Side-chain swaps in a minibinder against Pseudomonas type II secretion system protein H

The target was type II secretion system protein H from Pseudomonas.

Target sequence: MMFALALVGMLTHISLPAYNTMSSGLQQHAAARDLAQALRTARSEALLRNQVVRLQALEDNWSNGWRMVVEQDGPLLLYEQRFERVSIVGNQPVARQVRFSGLGVPMHEGGAFQAGTLFICQRPDPFSQYRVVLAPTGRVSLREEPGEQPLCAAGGSDQ

Starting binder sequence: QHLSPAEILLLAMLAIMEALEERGFDFAPLFEGGEFEEGEEDDEAIRAFRALYRLYMRYYRENQ

The two are predicted to dock like this:
């Protein structure tokens, strides 16, 4: 059984890159799922309360996480989540926050409908593996759509 | 009865958008700039929807 050490060495050499790739994908998928669920929860909270509820990027950067806030006299923080390992970048309409009216409609403060896409990447890779799409109807979709463009580069501020 | 004109228009527009999305139309690009963008290449259906959206925005702003 002198070959057992060589076999273990080969399995370890093959397994480490596969583990790192799988771990990266799991982290991105978990972040995308958590974000999609946070958006759906914010919409449900807005409907149930008949109040504006927003999901707001921490420090104006989705890569730092988000907080959920009910807009009222003395704003009510519902919860806050932080991330450190993934990059999340929203396109212009959803760059900083998503607001749901009491009717469950994503809309900006002036009443304009809000729609957009949030891209999820593994730092420092600027290419997205997952995206969360917000429709103007309030529908939230989680998609695994690897991008050919570096969509996270604009917001990937790992400095 | 209990809904403002803006809320009635909002619900009507939601119903229209949901119906057209089921047929493959994507409304998201129409709102990409944060406001409804005007386009010279828009077909008549998009121009009609834009007119309805302007009416909604007017009633929304008047009720603020």
């Amino acid at each position: 059984m002198m070959f057992a050490l060589a076999l273990v060495g080969m399995l370890t050499h093959i397994s480490l890159p596969a583990y790192n790739t799988m771990s990266s994908g799991l982290q991105q998928h978990a972040a995308a799922r958590d974000l999609a669920q946070a958006l759906r929860t914010a919409r449900s909270e807005a409907l149930l309360r008949n109040q504006v509820v927003r999901l707001q990027a921490l420090e104006d950067n989705w890569s730092n996480g988000w907080r959920m806030v009910v807009e009222q006299d003395g704003p009510l923080l519902l919860y806050e989540q932080r991330f450190e390992r993934v990059s999340i970048v929203g396109n212009q309409p959803v760059a900083r926050q998503v607001r749901f009216s009491g009717l469950g409609v994503p809309m900006h403060e002036g009443g304009a409908f809000q729609a957009g896409t949030l891209f999820i990447c593994q730092r420092p890779d600027p290419f997205s593996q997952y995206r969360v799409v917000l429709a103007p109807t309030g529908r939230v979709s989680l998609r695994e759509e690897p991008g050919e463009q570096p969509l996270c580069a604009a917001g990937g501020s790992d400095q | 009865q209990h809904l403002s004109p803006a809320e009635i228009l909002l619900l009507a527009m939601l119903a229209i958008m949901e119906a057209l999305e089921e047929r493959g139309f994507d409304f998201a690009p129409l709102f990409e700039g944060g406001e409804f963008e005007e386009g010279e290449e828009d077909d008549e259906a998009i121009r009609a929807f834009r007119a309805l959206y302007r009416l909604y925005m007017r009633y929304y702003r008047e009720n603020q």

All structures and binding effects here were predicted by a model, and experiments might show something different.

1. The L10->I swap, in the binder's first helix, seemed to help predicted binding. L10 had rested against target V105, M107 and F113. Isoleucine kept those partners and also reached target L103, as did binder E7. The two side chains are equal in size, but isoleucine branches closer to the backbone, a shape that may have suited this hydrophobic patch better. The candidate became the template, the best design so far and the basis for further swaps.

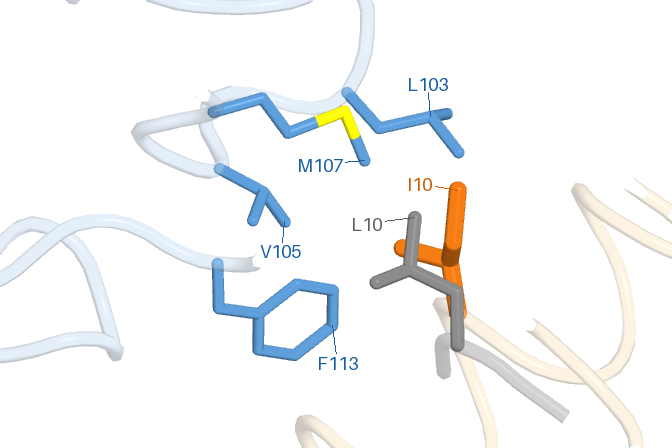
L10->I, with the old side chain in gray, the new one in orange and target L103, V105, M107 and F113 in blue. Only one of the repeated predictions is pictured each time, with dashes for its possible hydrogen bonds; a bond that most other predictions lack is treated as absent in the text.

2. The predicted effect of Y60->R, in the third helix, was strongly detrimental to affinity. Y60 had lain against target G110 and G111 and hydrogen-bonded to the backbone of target E109. With arginine, the binder could not be placed reliably on the target. Glycines leave the backbone exposed, and a flat ring probably covered it better than a flexible, charged chain. The template kept Y60.

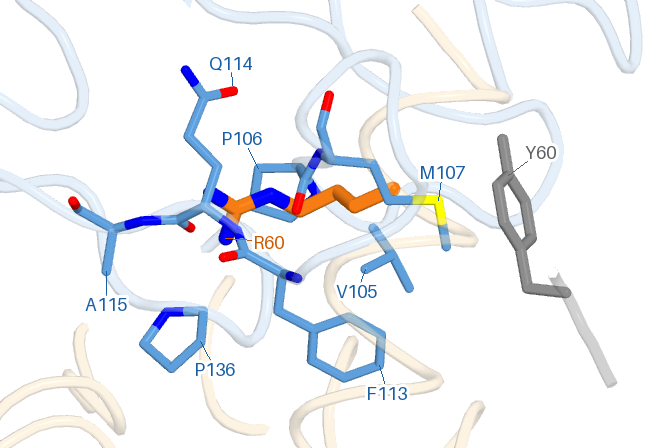
Y60->R laid onto the earlier design's pose, with target V105, P106, M107, F113, Q114, A115 and P136.

3. With M17->E, in the first helix, the binder was predicted to hold far more loosely than the template. M17 had nestled among target F113, P136 and T137, whereas the candidate had no dependable bound arrangement. A likely reason was the cost of drawing a carboxylate out of water onto a largely nonpolar surface. The swap was dropped.

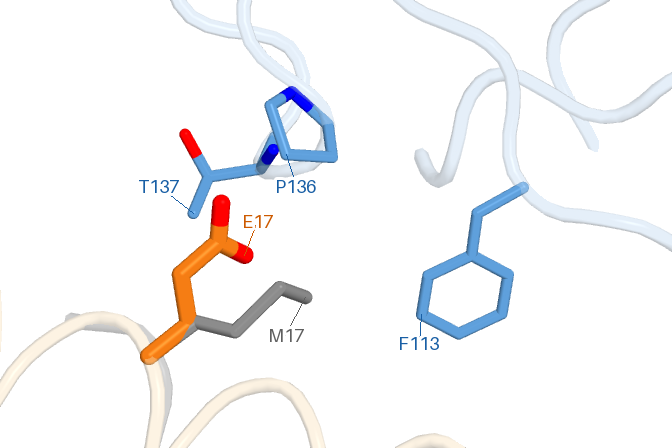
M17->E laid onto the earlier design's pose, beside target F113, P136 and T137.

4. M17->Y was computed to be highly unfavorable for binding. Methionine's fit against target F113, P136 and T137 gave way to a complex too uncertain to interpret. Tyrosine is uncharged and often pairs well with proline or phenylalanine, so the trouble may have been shape: a rigid ring cannot bend into a space as methionine can. M17 stayed.

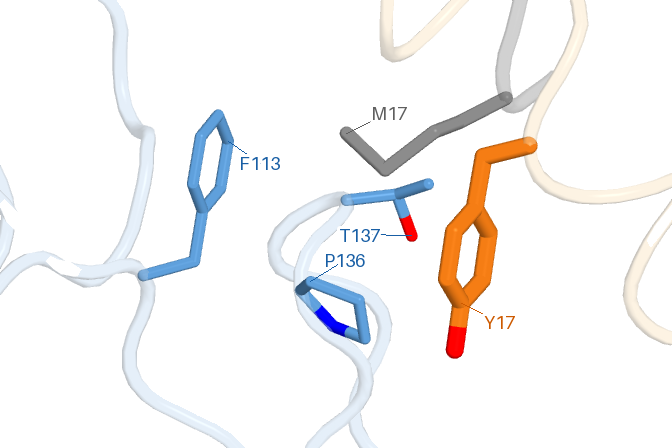
M17->Y with target F113, P136 and T137.

5. The binder with M17->W fell far short of the template in predicted binding. No trustworthy placement emerged to show whether tryptophan could reach methionine's partners, target F113, P136 and T137. Together with the tyrosine result, this suggested that extra hydrophobic bulk was no substitute for a slender, adaptable chain. The template was unchanged.

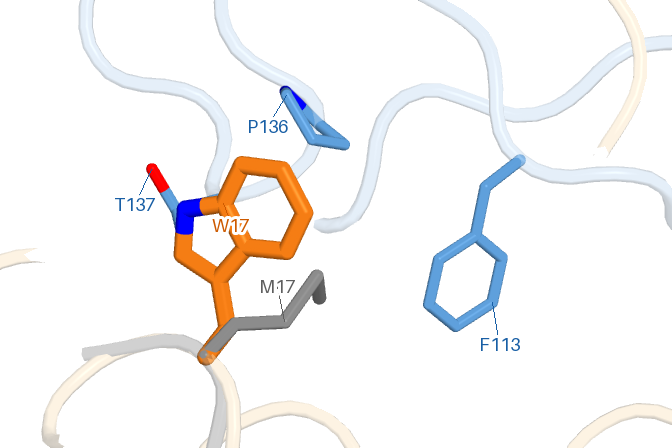
M17->W laid onto the earlier design's pose, near target F113, P136 and T137.

6. Y53->I, in the third helix, appeared to impair modelled binding severely. Y53 had both leaned on target F113 and hydrogen-bonded to its backbone. The candidate's position on the target was uncertain, so its contacts could not be read. Isoleucine is shorter and has no hydroxyl, which presumably cost both reach and the hydrogen bond. Y53 was retained.

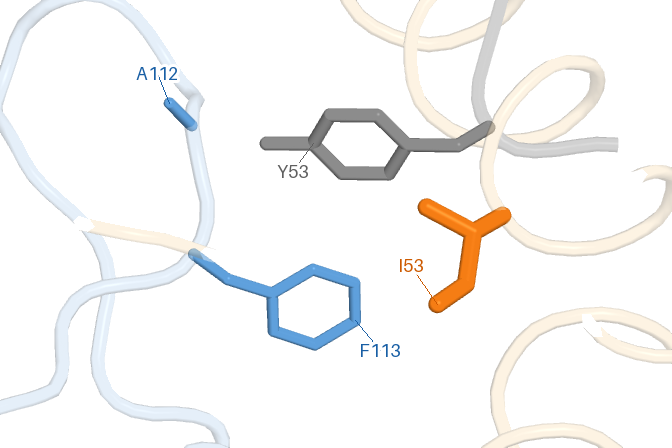
Y53->I with target A112 and F113.

7. The A28->I change, in the second helix, seemed to strengthen predicted binding. Alanine had only grazed target A115 and P136, while isoleucine settled against A135 on a target strand. Binder E32 also gained a hydrogen bond to target N91. The larger nonpolar side chain plausibly filled space that alanine had left empty. This candidate, carrying L10->I + A28->I, became the template.

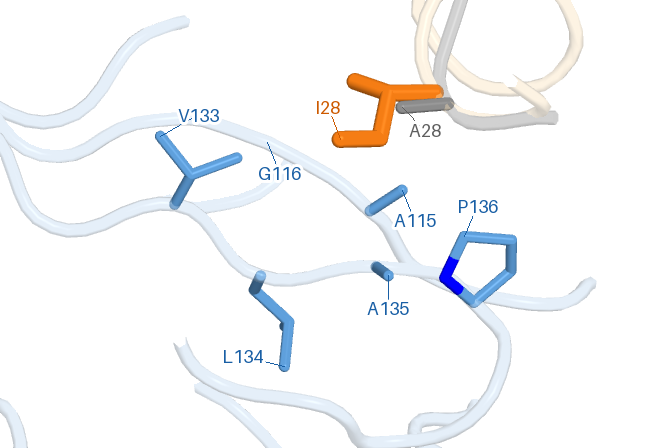
A28->I with target A115, G116, V133, L134, A135 and P136.

8. On the new template, the expected effect of Y60->R on affinity was detrimental. Tyrosine had bonded to the backbone of target E109 and covered G110 and G111, but arginine merely brushed that loop. Binder Y56 gained contact with target M107, yet binder I10 and L11 parted from target V105 and L103, respectively, and binder Y53 lost its hydrogen bond to target F113. The disturbance thus seemed to spread well beyond the swapped residue, and the candidate was set aside.

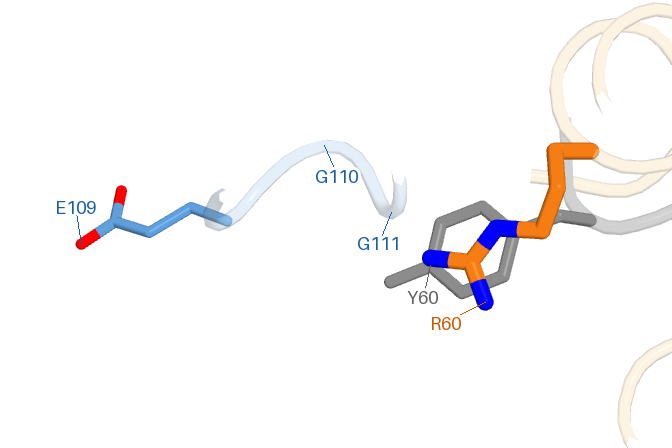
Y60->R with target E109, G110 and G111.

9. Y53->H gave a binder predicted to be looser than the template. Histidine made no lasting contact where tyrosine had touched target F113 and bonded to its backbone. Nearby, binder Y56 came away from target F113 and binder M57 from target G111, although binder I28 picked up target V133. Histidine is aromatic and can donate a hydrogen bond, but it was probably too short to do tyrosine's job. The swap was not kept.

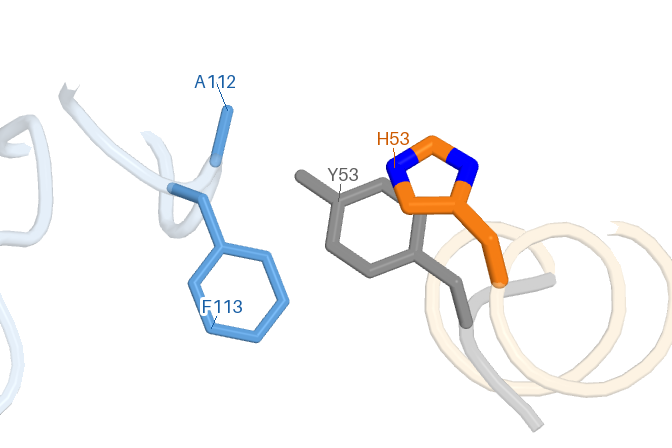
Y53->H beside target A112 and F113.

10. R23->K, in the first helix, was computed to be about neutral for binding. Neither side chain engaged the target in a sustained way. Exchanging one long, positive residue for another outside the interface would be expected to change little. The template kept R23.

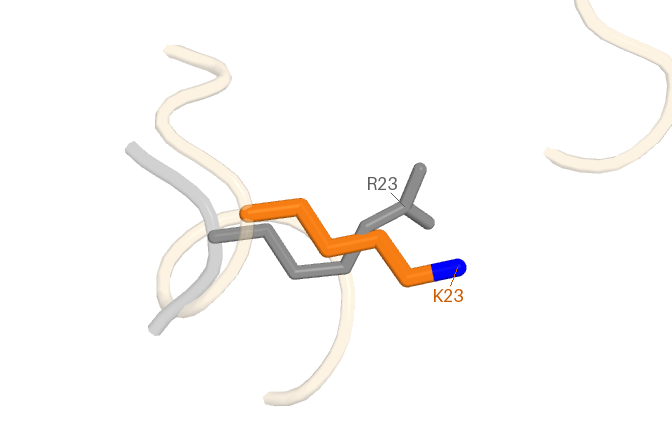
R23->K, with no target residue close enough to be drawn.

11. The binder with E32->Y, a swap in one of its loops, greatly underperformed the template in predicted affinity. Glutamate had hydrogen-bonded to target N91 and touched target G116, while tyrosine found no stable partner. Binder Y53 also lost its bond to the backbone of target F113, and binder M57 left target A112. New contacts from binder I28, F31 and Y56 to target V133, A115 and M107, respectively, did not compensate. The carboxylate may have helped align the binder, and E32 stayed.

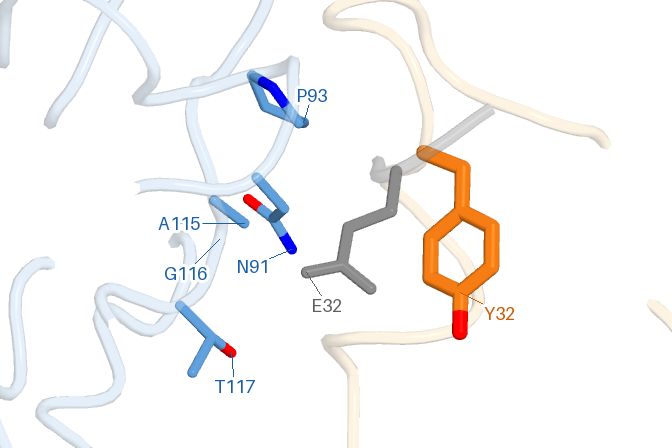
E32->Y with target N91, P93, A115, G116 and T117.

12. M17->E, now on the template containing I28, appeared to weaken modelled binding sharply. Glutamate still touched target P136 and T137 and added hydrogen bonds to the side chain and backbone of T137, but it lacked methionine's contact with target F113. Binder I28 and F31 gained target V133 and A115, while binder I10 and L11 lost target V105 and L103. The new hydrogen bonds apparently could not repay the lost nonpolar contact and the cost of partly burying a charge. The swap was discarded.

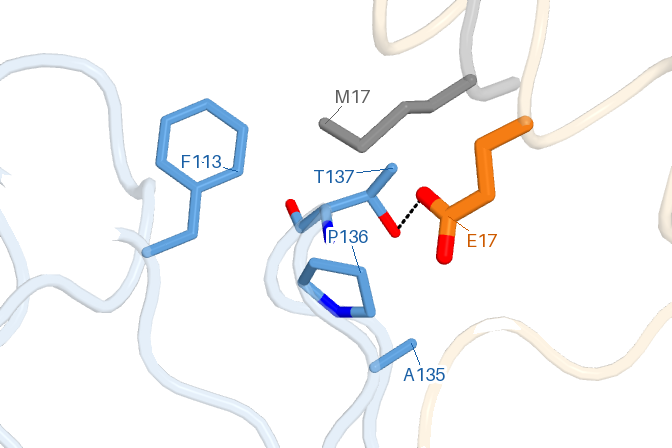
M17->E with target F113, A135, P136 and T137.

13. The Y53->D change seemed to hurt predicted binding badly. Aspartate scarcely reached target F113 and did not reproduce tyrosine's bond to its backbone. Binder Y56 also lost target F113, and binder L11 lost target L103, despite gains by binder I28, F31 and E32 at target V133, A115 and N91. A short, charged side chain was probably a poor neighbor for a phenyl ring. Like isoleucine and histidine, it lacked tyrosine's reach, and Y53 remained.

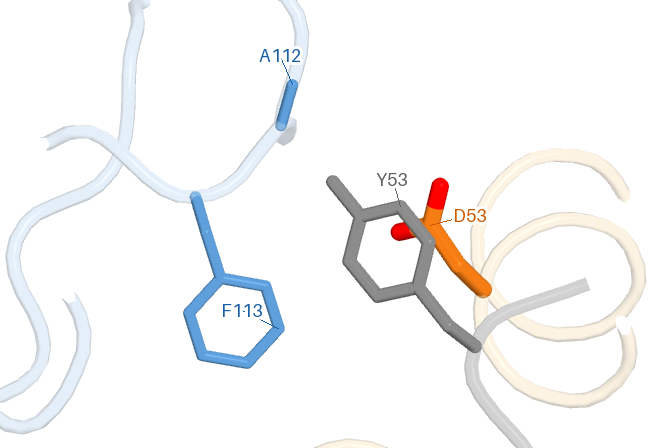
Y53->D near target A112 and F113.

14. Essentially no effect on affinity was expected from Y60->F. Phenylalanine stayed against target G110 and G111 but, lacking a hydroxyl, gave up the hydrogen bond to the backbone of target E109. This separated tyrosine's two roles and suggested that the ring mattered while the bond was dispensable. With no clear gain, the template kept Y60.

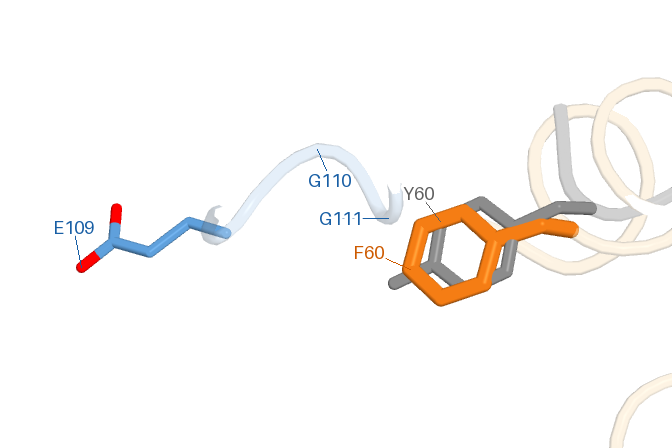
Y60->F with target E109, G110 and G111.

15. The binder with the loop swap E41->I was predicted to outbind the template. Neither residue made persistent contact with the target, and the contact gained lay elsewhere, between binder I28 and target L134. An indirect effect through loop shape or charge was possible, but the contacts did not really explain the result. The candidate became the template, now L10->I + A28->I + E41->I.

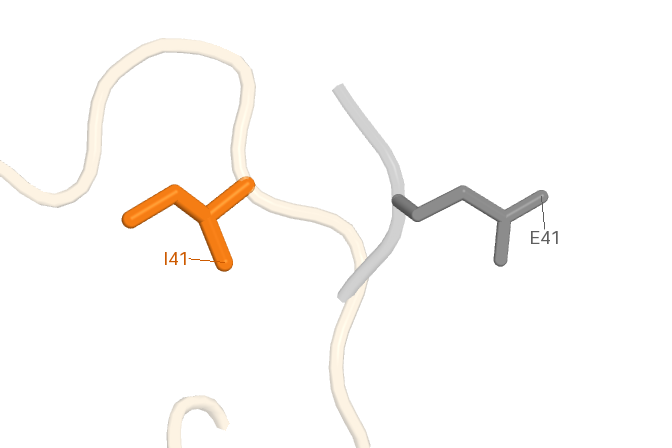
E41->I, with the old binder laid onto the new pose and no target residue close enough to be drawn.

16. On this template, Y60->R was computed to be very unfavorable for binding. Arginine lay against target G110 and G111, bonding to the backbone of G110 instead of E109. Binder I10 gained target M107, and binder E18 and E21 engaged target T137. In the third helix, however, binder Y53 lost its hydrogen bond to target F113, and binder Y56 and M57 left target F113 and G111. Arginine could evidently reach the loop, but perhaps only by unseating its neighbors. Y60 stayed.

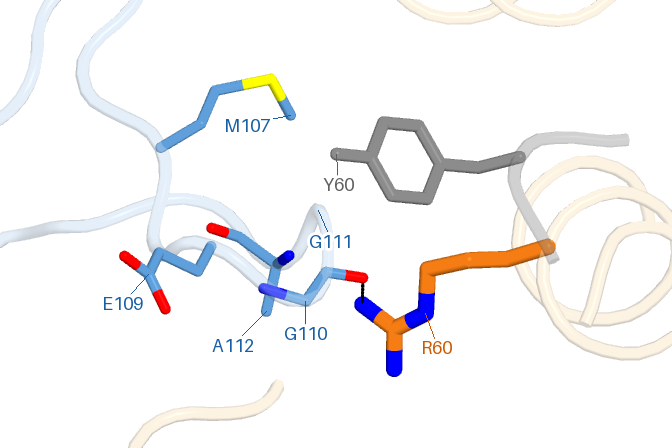
Y60->R with target M107, E109, G110, G111 and A112.

17. With E7->F, in the first helix, predicted binding was looser than the template's. Both side chains rested on target L103. Binder I10, F31 and F49 gained target M107, A115 and F113, respectively, but binder I10 lost target V105 and binder L11 lost target L103. The bulky ring may have displaced its helix neighbors from the hydrophobic patch. The swap was not carried forward.

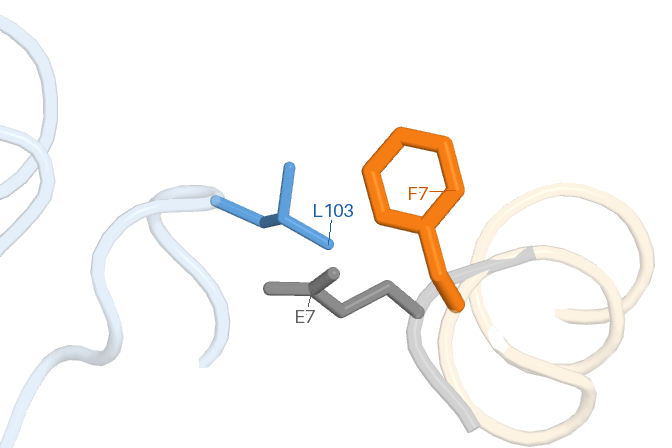
E7->F beside target L103.

The best design overall was candidate 15, carrying L10->I + A28->I + E41->I. It was predicted to bind far better than the starting binder, and its interface was modelled with confidence.

Final binder sequence: QHLSPAEILILAMLAIMEALEERGFDFIPLFEGGEFEEGEIDDEAIRAFRALYRLYMRYYRENQ

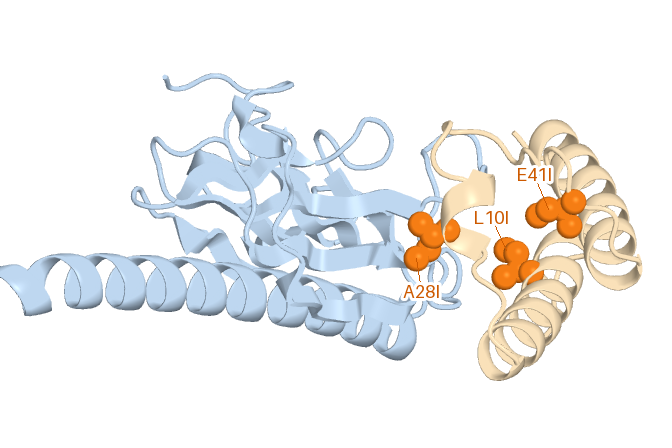
The whole final complex, with the target in pale blue, the binder in pale orange and the side chains from L10->I + A28->I + E41->I as orange spheres.

The predictions favored a largely nonpolar binder face built around target F113, which was met by binder I10, M13, M17, F31, Y53 and Y56. Binder E7, I10, L11 and L14 covered the patch at target L103 and V105, while binder M17, F27 and F31 surrounded target P136. Binder Y56, M57 and Y60 lined the target's glycine-rich loop, and binder E21 formed a salt bridge with target R139. Many of these positions were never swapped, so their roles rested on the modelled structure alone.

Among the binder positions tested, the predictions favored branched hydrophobic side chains at 10 and 28, flexible methionine at 17, and glutamate at 32 within reach of target N91. They preferred tyrosine at 53, bonded to the backbone of target F113, and an aromatic ring at 60, with or without a hydroxyl. Isoleucine at 41 was also favored, for unclear reasons. They disfavored a negative charge or large ring at 17, shorter residues at 53, arginine at 60, and the aromatic swaps at 7 and 32. Above all, they favored keeping the fit around target F113, L103 and V105 intact, even over new contacts or hydrogen bonds elsewhere.